Side-chain swaps in a minibinder against a bacterial HTH asnC-type domain-containing protein

A phenylalanine, set on a strand beside an arginine-bearing helix, marks the site on the target, a bacterial HTH asnC-type domain-containing protein. All structures and outcomes described here are model predictions, and none is an experimental result.

Target sequence: MSNFTVTATDKKLLDLLATDAKLTHDQLAAMLGVAETEVSERIAALEAEGIIKGYQAVIDWEAIDANKATALIQLKVTPEPDQGFDKLAHRIMQFEEVEGVYLMSGGYDLTVIIQGQSMRDIALFVARRLSTLEGVQGTGTHFILSRYKDRNVIYHDEAQKETRSNVFYD

Starting binder, 68 residues: DDDDDHFELSEDMEDVMEEFVDMGVRMHDDDRALVSFEIEFDKDGTLELRLHVRDDDGDEREYSVEVR

The binder's first helix lies along the target helix, its first strand pairs with the target strand, and its N-terminal loop reaches target T132 to E134. Target residues are always marked as such, and all others belong to the binder. Each trial is made from, and compared with, the parent sequence, meaning the best design so far.

Trial 1. D3->P/H28->N gives a poorer predicted binder. Loop residue D3 has no steady contact, while H28 in the helix rests against target M119. The variant cannot be placed with confidence, so contacts cannot explain the decline.

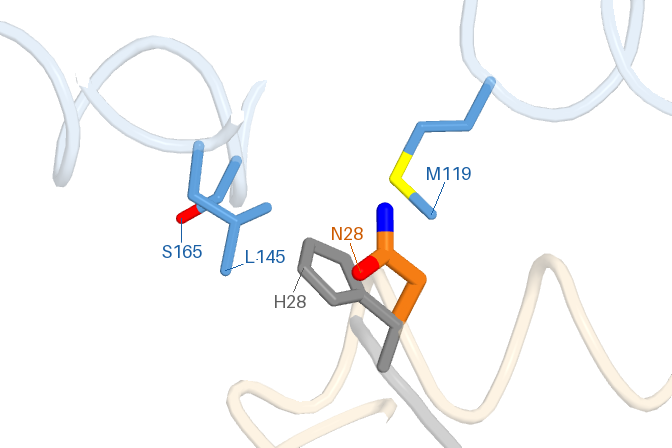
H28->N overlaid on the parent pose near target M119, L145 and S165, with the old side chain gray, the new one orange and target residues blue. Here and below, any dashes link polar atoms that lie close in one sampled model; the discussion ignores those that don't recur across predictions.

Trial 2. With H28->K, the design is a poorer predicted binder. Lysine only grazes target A66 and M119, the pose shifts, and D5 loses its salt bridge to target R91, although new contacts form elsewhere. A flexible, charged chain may cover the methionine less well than a ring does.

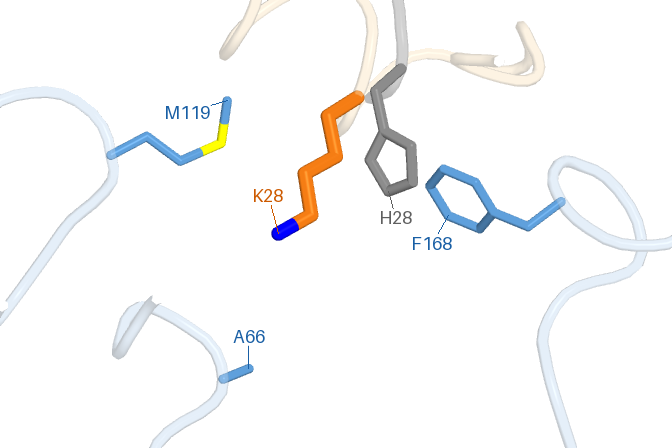
H28->K near target A66, M119 and F168, with the parent binder overlaid on the new pose.

Trial 3. The M17->Y/E18->Q variant is a poorer predicted binder. In the parent helix, M17 touches target A127 and E18 forms a salt bridge with target R128. Added bulk or lost charge could be responsible, but the variant has no reliable pose to inspect.

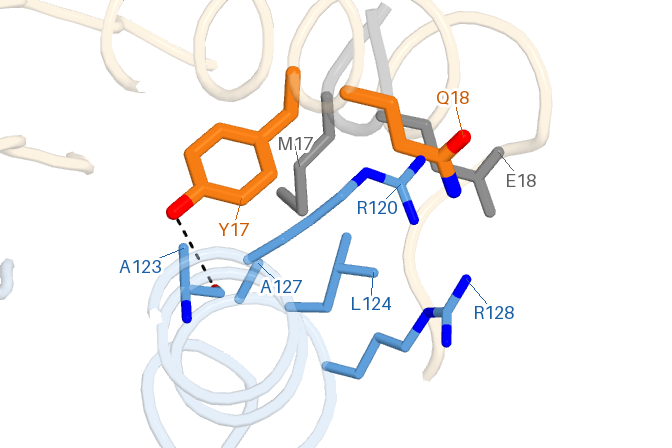
M17->Y/E18->Q with target R120, A123, L124, A127 and R128.

Trial 4. D4->N/S36->V yields a better predicted binder, and both swaps are carried forward. On the strand, valine packs against target H142, which serine scarcely reaches, while loop position 4 brushes target E134 before and after. Valine's preference for strands may help, though neither swap is tested alone.

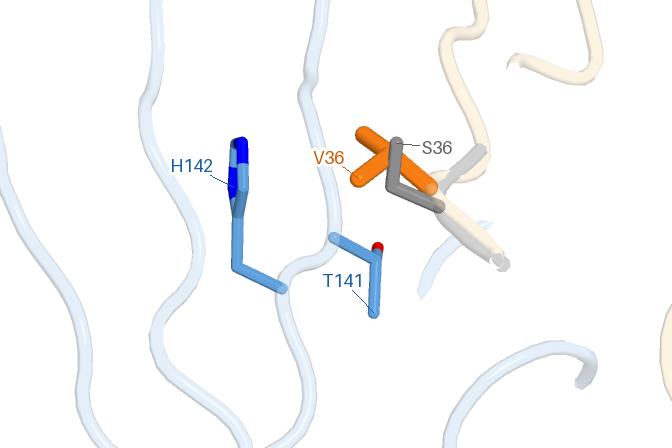
S36->V beside target T141 and H142.

Trial 5. D22->N/V35->L makes a far poorer predicted binder. Helix residue D22 normally pairs with target R120, and strand residue V35 sits against target F143. No dependable pose emerges, so lost charge and altered shape remain only possible causes.

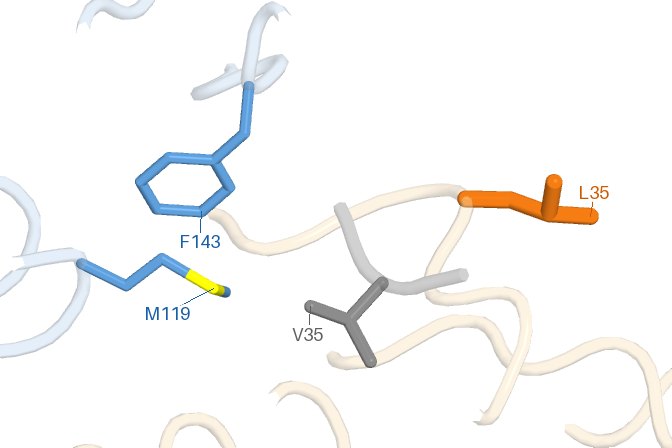
V35->L overlaid on the parent pose near target M119 and F143.

Trial 6. H6->D/F41->K is a better predicted binder and becomes the parent sequence. In the loop, D6 keeps contact with target L133, takes over from D5 the salt bridge to target R91, and hydrogen-bonds to the backbone of target E134 despite their like charges. On the strand, K41 trades packing against target T132 for hydrogen bonds to the backbone of target S131, L133 and V136. Backbone carbonyls suit lysine's ammonium group, but either swap could account for the gain.

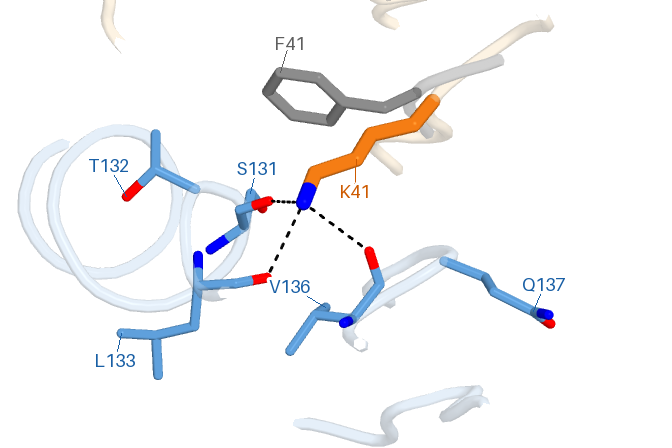
F41->K among target S131, T132, L133, V136 and Q137.

Trial 7. A poorer predicted binder results from D6->I/E14->G. Neither new residue holds a steady contact, so the salt bridges from the loop to target R91 and from helix position 14 to target R128 disappear. D5 also releases target E134, suggesting a loosened loop.

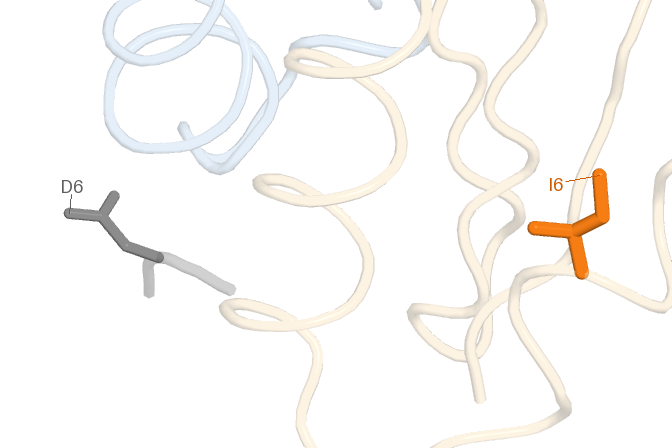
D6->I with the parent binder overlaid on the new pose and no target residue near enough to draw.

Trial 8. D22->E leaves a comparable predicted binder and is not kept. Either acid bridges from the helix to target R120, so this pairing appears to tolerate extra length.

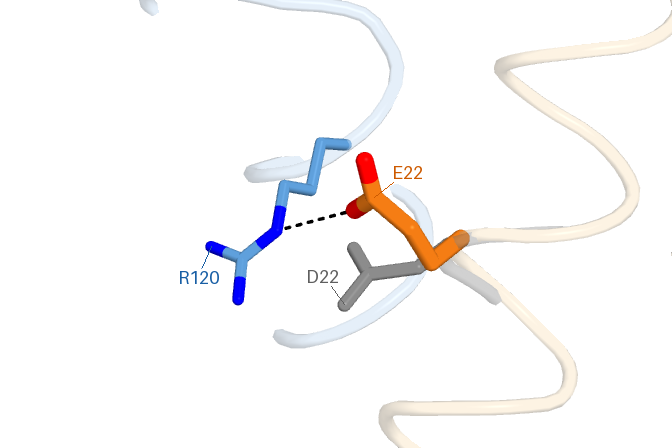
D22->E opposite target R120.

Trial 9. F7->L produces a better predicted binder, which becomes the parent sequence. Both loop residues lie against target T132 and share a backbone hydrogen bond with it, and elsewhere E14 loses its salt bridge to target R128. These contacts do not explain the gain.

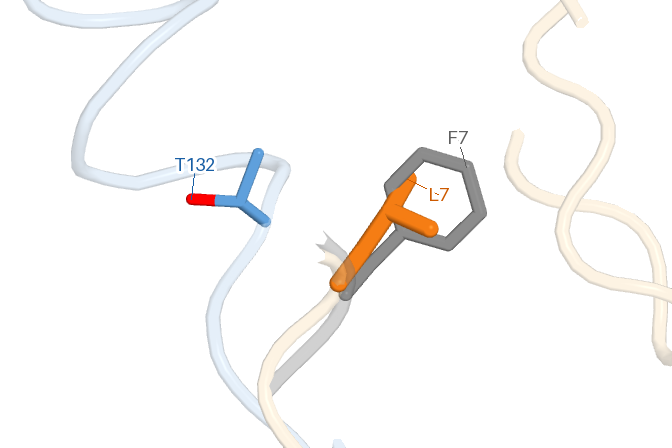
F7->L beside target T132.

Trial 10. After G24->L/H28->N, the design is a poorer predicted binder. L24 adds packing from the helix onto target M119 and F143, and N28 still meets target M119, but F37 loses target F143. Leucine may displace F37, or the histidine may be missed, as is possible in trials 1 and 2.

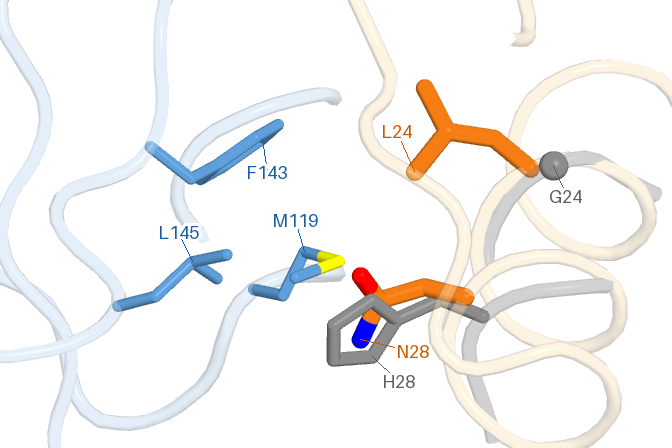
G24->L/H28->N with target M119, F143 and L145.

Trial 11. R32->E/I39->M is a poorer predicted binder. Loop position 32 gives up its faint contact with target Y169 and D170, while M39 reproduces isoleucine's strand contacts with target A127, S131 and T139. Charge reversal near an aspartate or loss of a β-branched strand residue could be the cost.

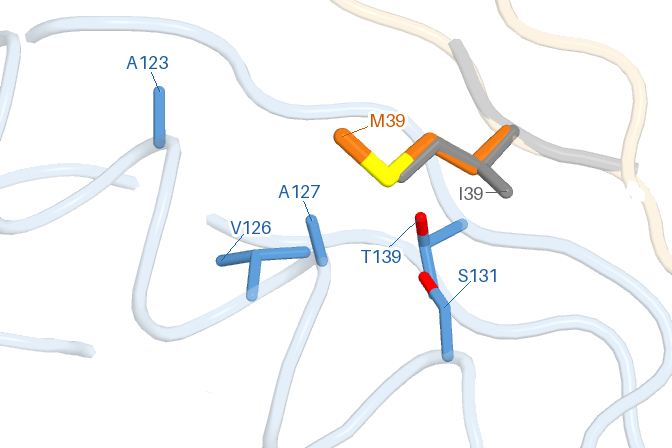
I39->M with target A123, V126, A127, S131 and T139.

Trial 12. The swaps E40->F/K41->L give a poorer predicted binder. On the strand, F40 settles against target G138 and L41 against target T132, but lysine's hydrogen bonds to the target backbone vanish. Nonpolar packing seems an inadequate substitute, consistent with trial 6, although F40 may also contribute.

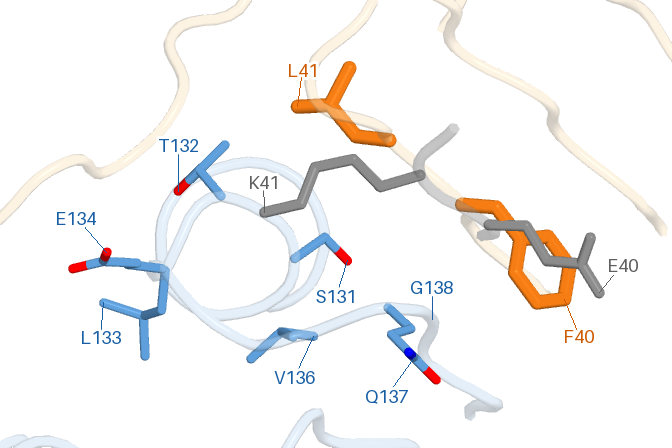
E40->F/K41->L with target S131 to E134 and V136 to G138.

Trial 13. V25->F/F37->M results in a far poorer predicted binder. From the helix, F25 extends valine's contacts to target A123 and F143. M37 keeps the strand pairing but lacks the contact with target F143, and H28 leaves target M119. Moving the aromatic ring from strand to helix may disturb the fit across this patch.

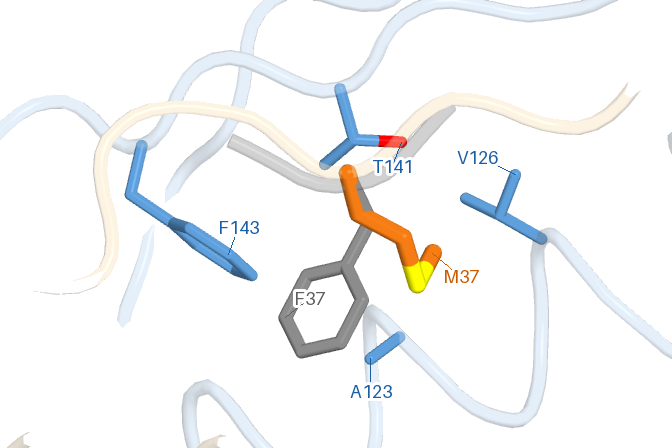
F37->M with target A123, V126, T141 and F143.

Trial 14. M13->N makes the design a poorer predicted binder. Neither helix residue steadily touches the target, though L9 loses contact with target R128. The effect may be indirect, since asparagine favors helices less than methionine does.

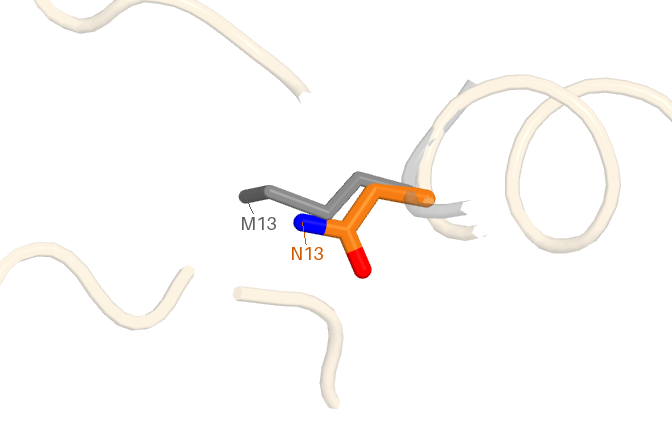
M13->N, with no target residue close enough to show.

Trial 15. With L34->I, the variant is about as good a predicted binder as the parent sequence, which stays. Isoleucine on the strand makes fuller contact with target L145, to no evident benefit.

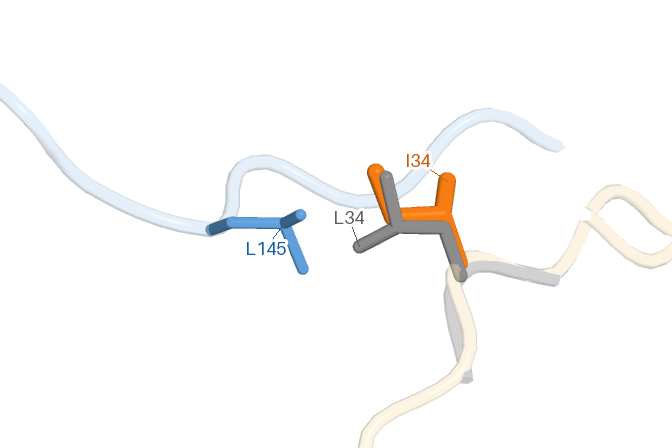
L34->I beside target L145.

Trial 16. D5->G gives a similar predicted binder and is not adopted. The loop loses a hydrogen bond and packing with target E134, but also sheds a like charge beside it, and these effects may cancel.

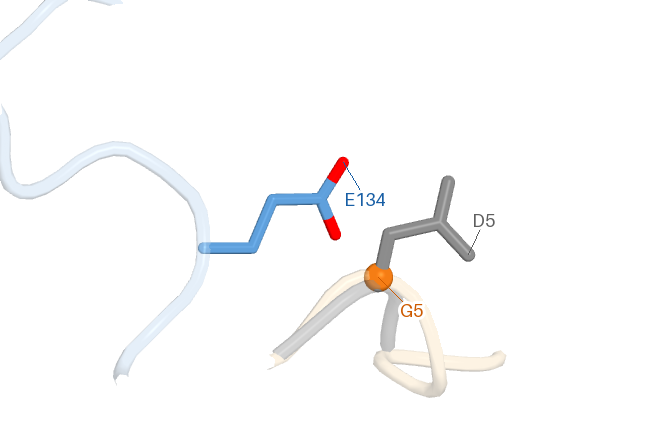
D5->G beside target E134.

Trial 17. E14->H is neither a clearly better nor a clearly poorer predicted binder, so E14 remains. Histidine packs against and hydrogen-bonds to target R128, which glutamate now hardly reaches. Extra contact from this helix position seems to count for little.

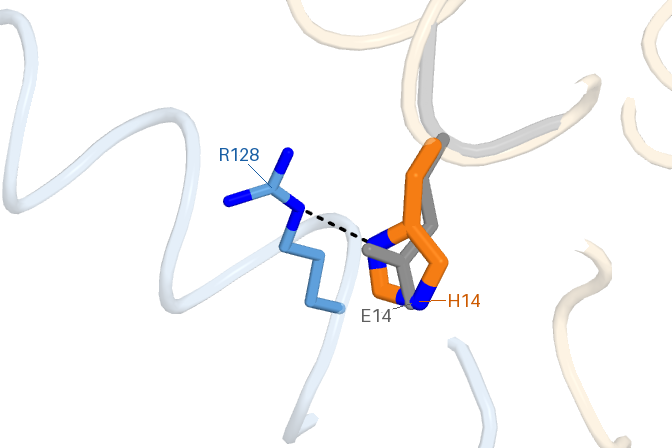
E14->H opposite target R128.

Trial 18. A poorer predicted binder follows from D22->G/F37->I. G22 forfeits the salt bridge to target R120, and I37 retains target T141 and F143 but no longer reaches target A123. Lost charge, a more flexible helix and reduced packing are all plausible causes.

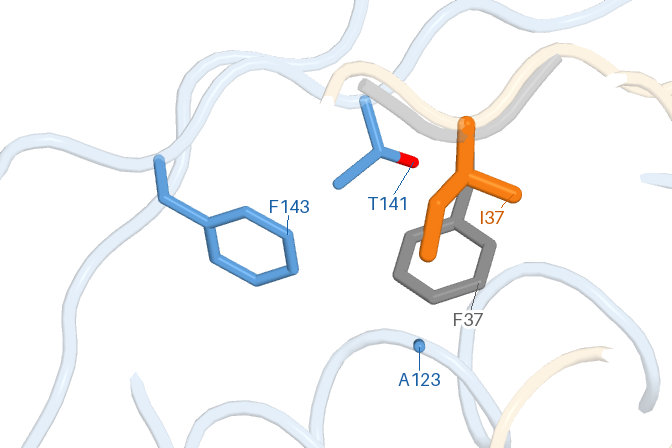
F37->I with target A123, T141 and F143.

Trial 19. N4->K/V21->A is a poorer predicted binder. In the parent loop, N4 now hydrogen-bonds to target R91, whereas lysine, perhaps repelled, finds no steady partner. In the helix, V21 spans target R120, A123 and L124, while alanine reaches only the last. Either loss could matter.

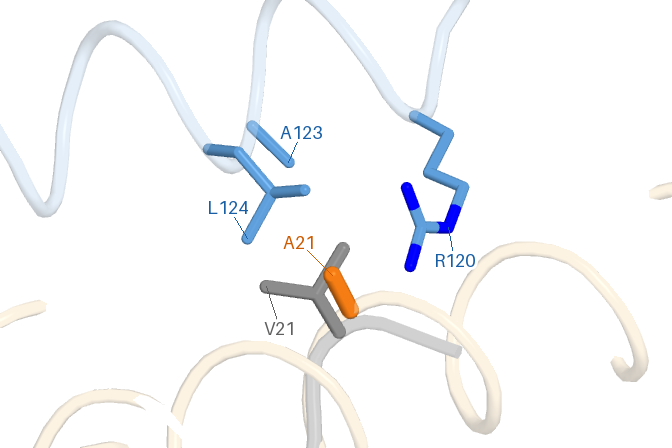
V21->A with target R120, A123 and L124.

The best design overall comes from trial 9. It carries D4->N/H6->D/F7->L/S36->V/F41->K and is a far better predicted binder than the start, with a confidently modelled interface.

Final sequence: DDDNDDLELSEDMEDVMEEFVDMGVRMHDDDRALVVFEIEKDKDGTLELRLHVRDDDGDEREYSVEVR

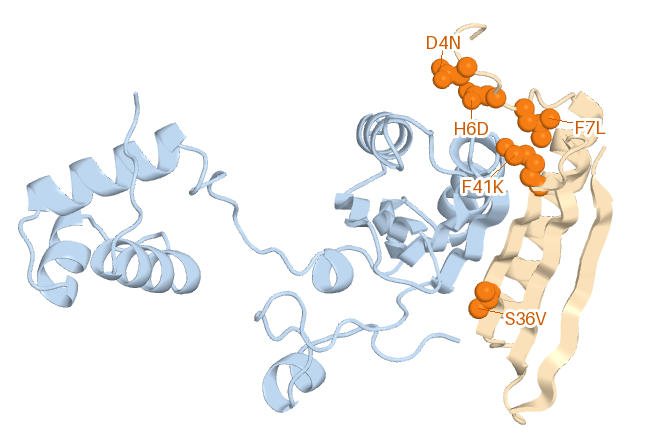
The final complex, with the target pale blue, the binder pale orange and side chains that differ from the start as orange spheres.

Against this target, the predictions favor a nonpolar center bordered by polar contacts. On the binder helix, M17, V21, V25 and H28 cover the target helix from M119 to A127, with acids at 18 and 22 facing target R128 and R120. Either aspartate or glutamate serves at 22. On the strand, the favored set is β-branched V36 and I39, an aromatic F37 spanning target A123 and F143, and a lysine at 41 donating hydrogen bonds to the target backbone. In the loop, it is N4 and D6 toward target R91 and leucine at 7 against target T132.

The predictions disfavor replacing H28 with asparagine or lysine, putting asparagine at 13, removing the acids at 6, 18 or 22, shrinking V21, enlarging positions 24 or 25, losing the ring at 37, and making 41 nonpolar. Most of these preferences come from paired swaps and remain inferences for any single position. Added contact alone, as at 14 and 34, does not ensure a better predicted binder.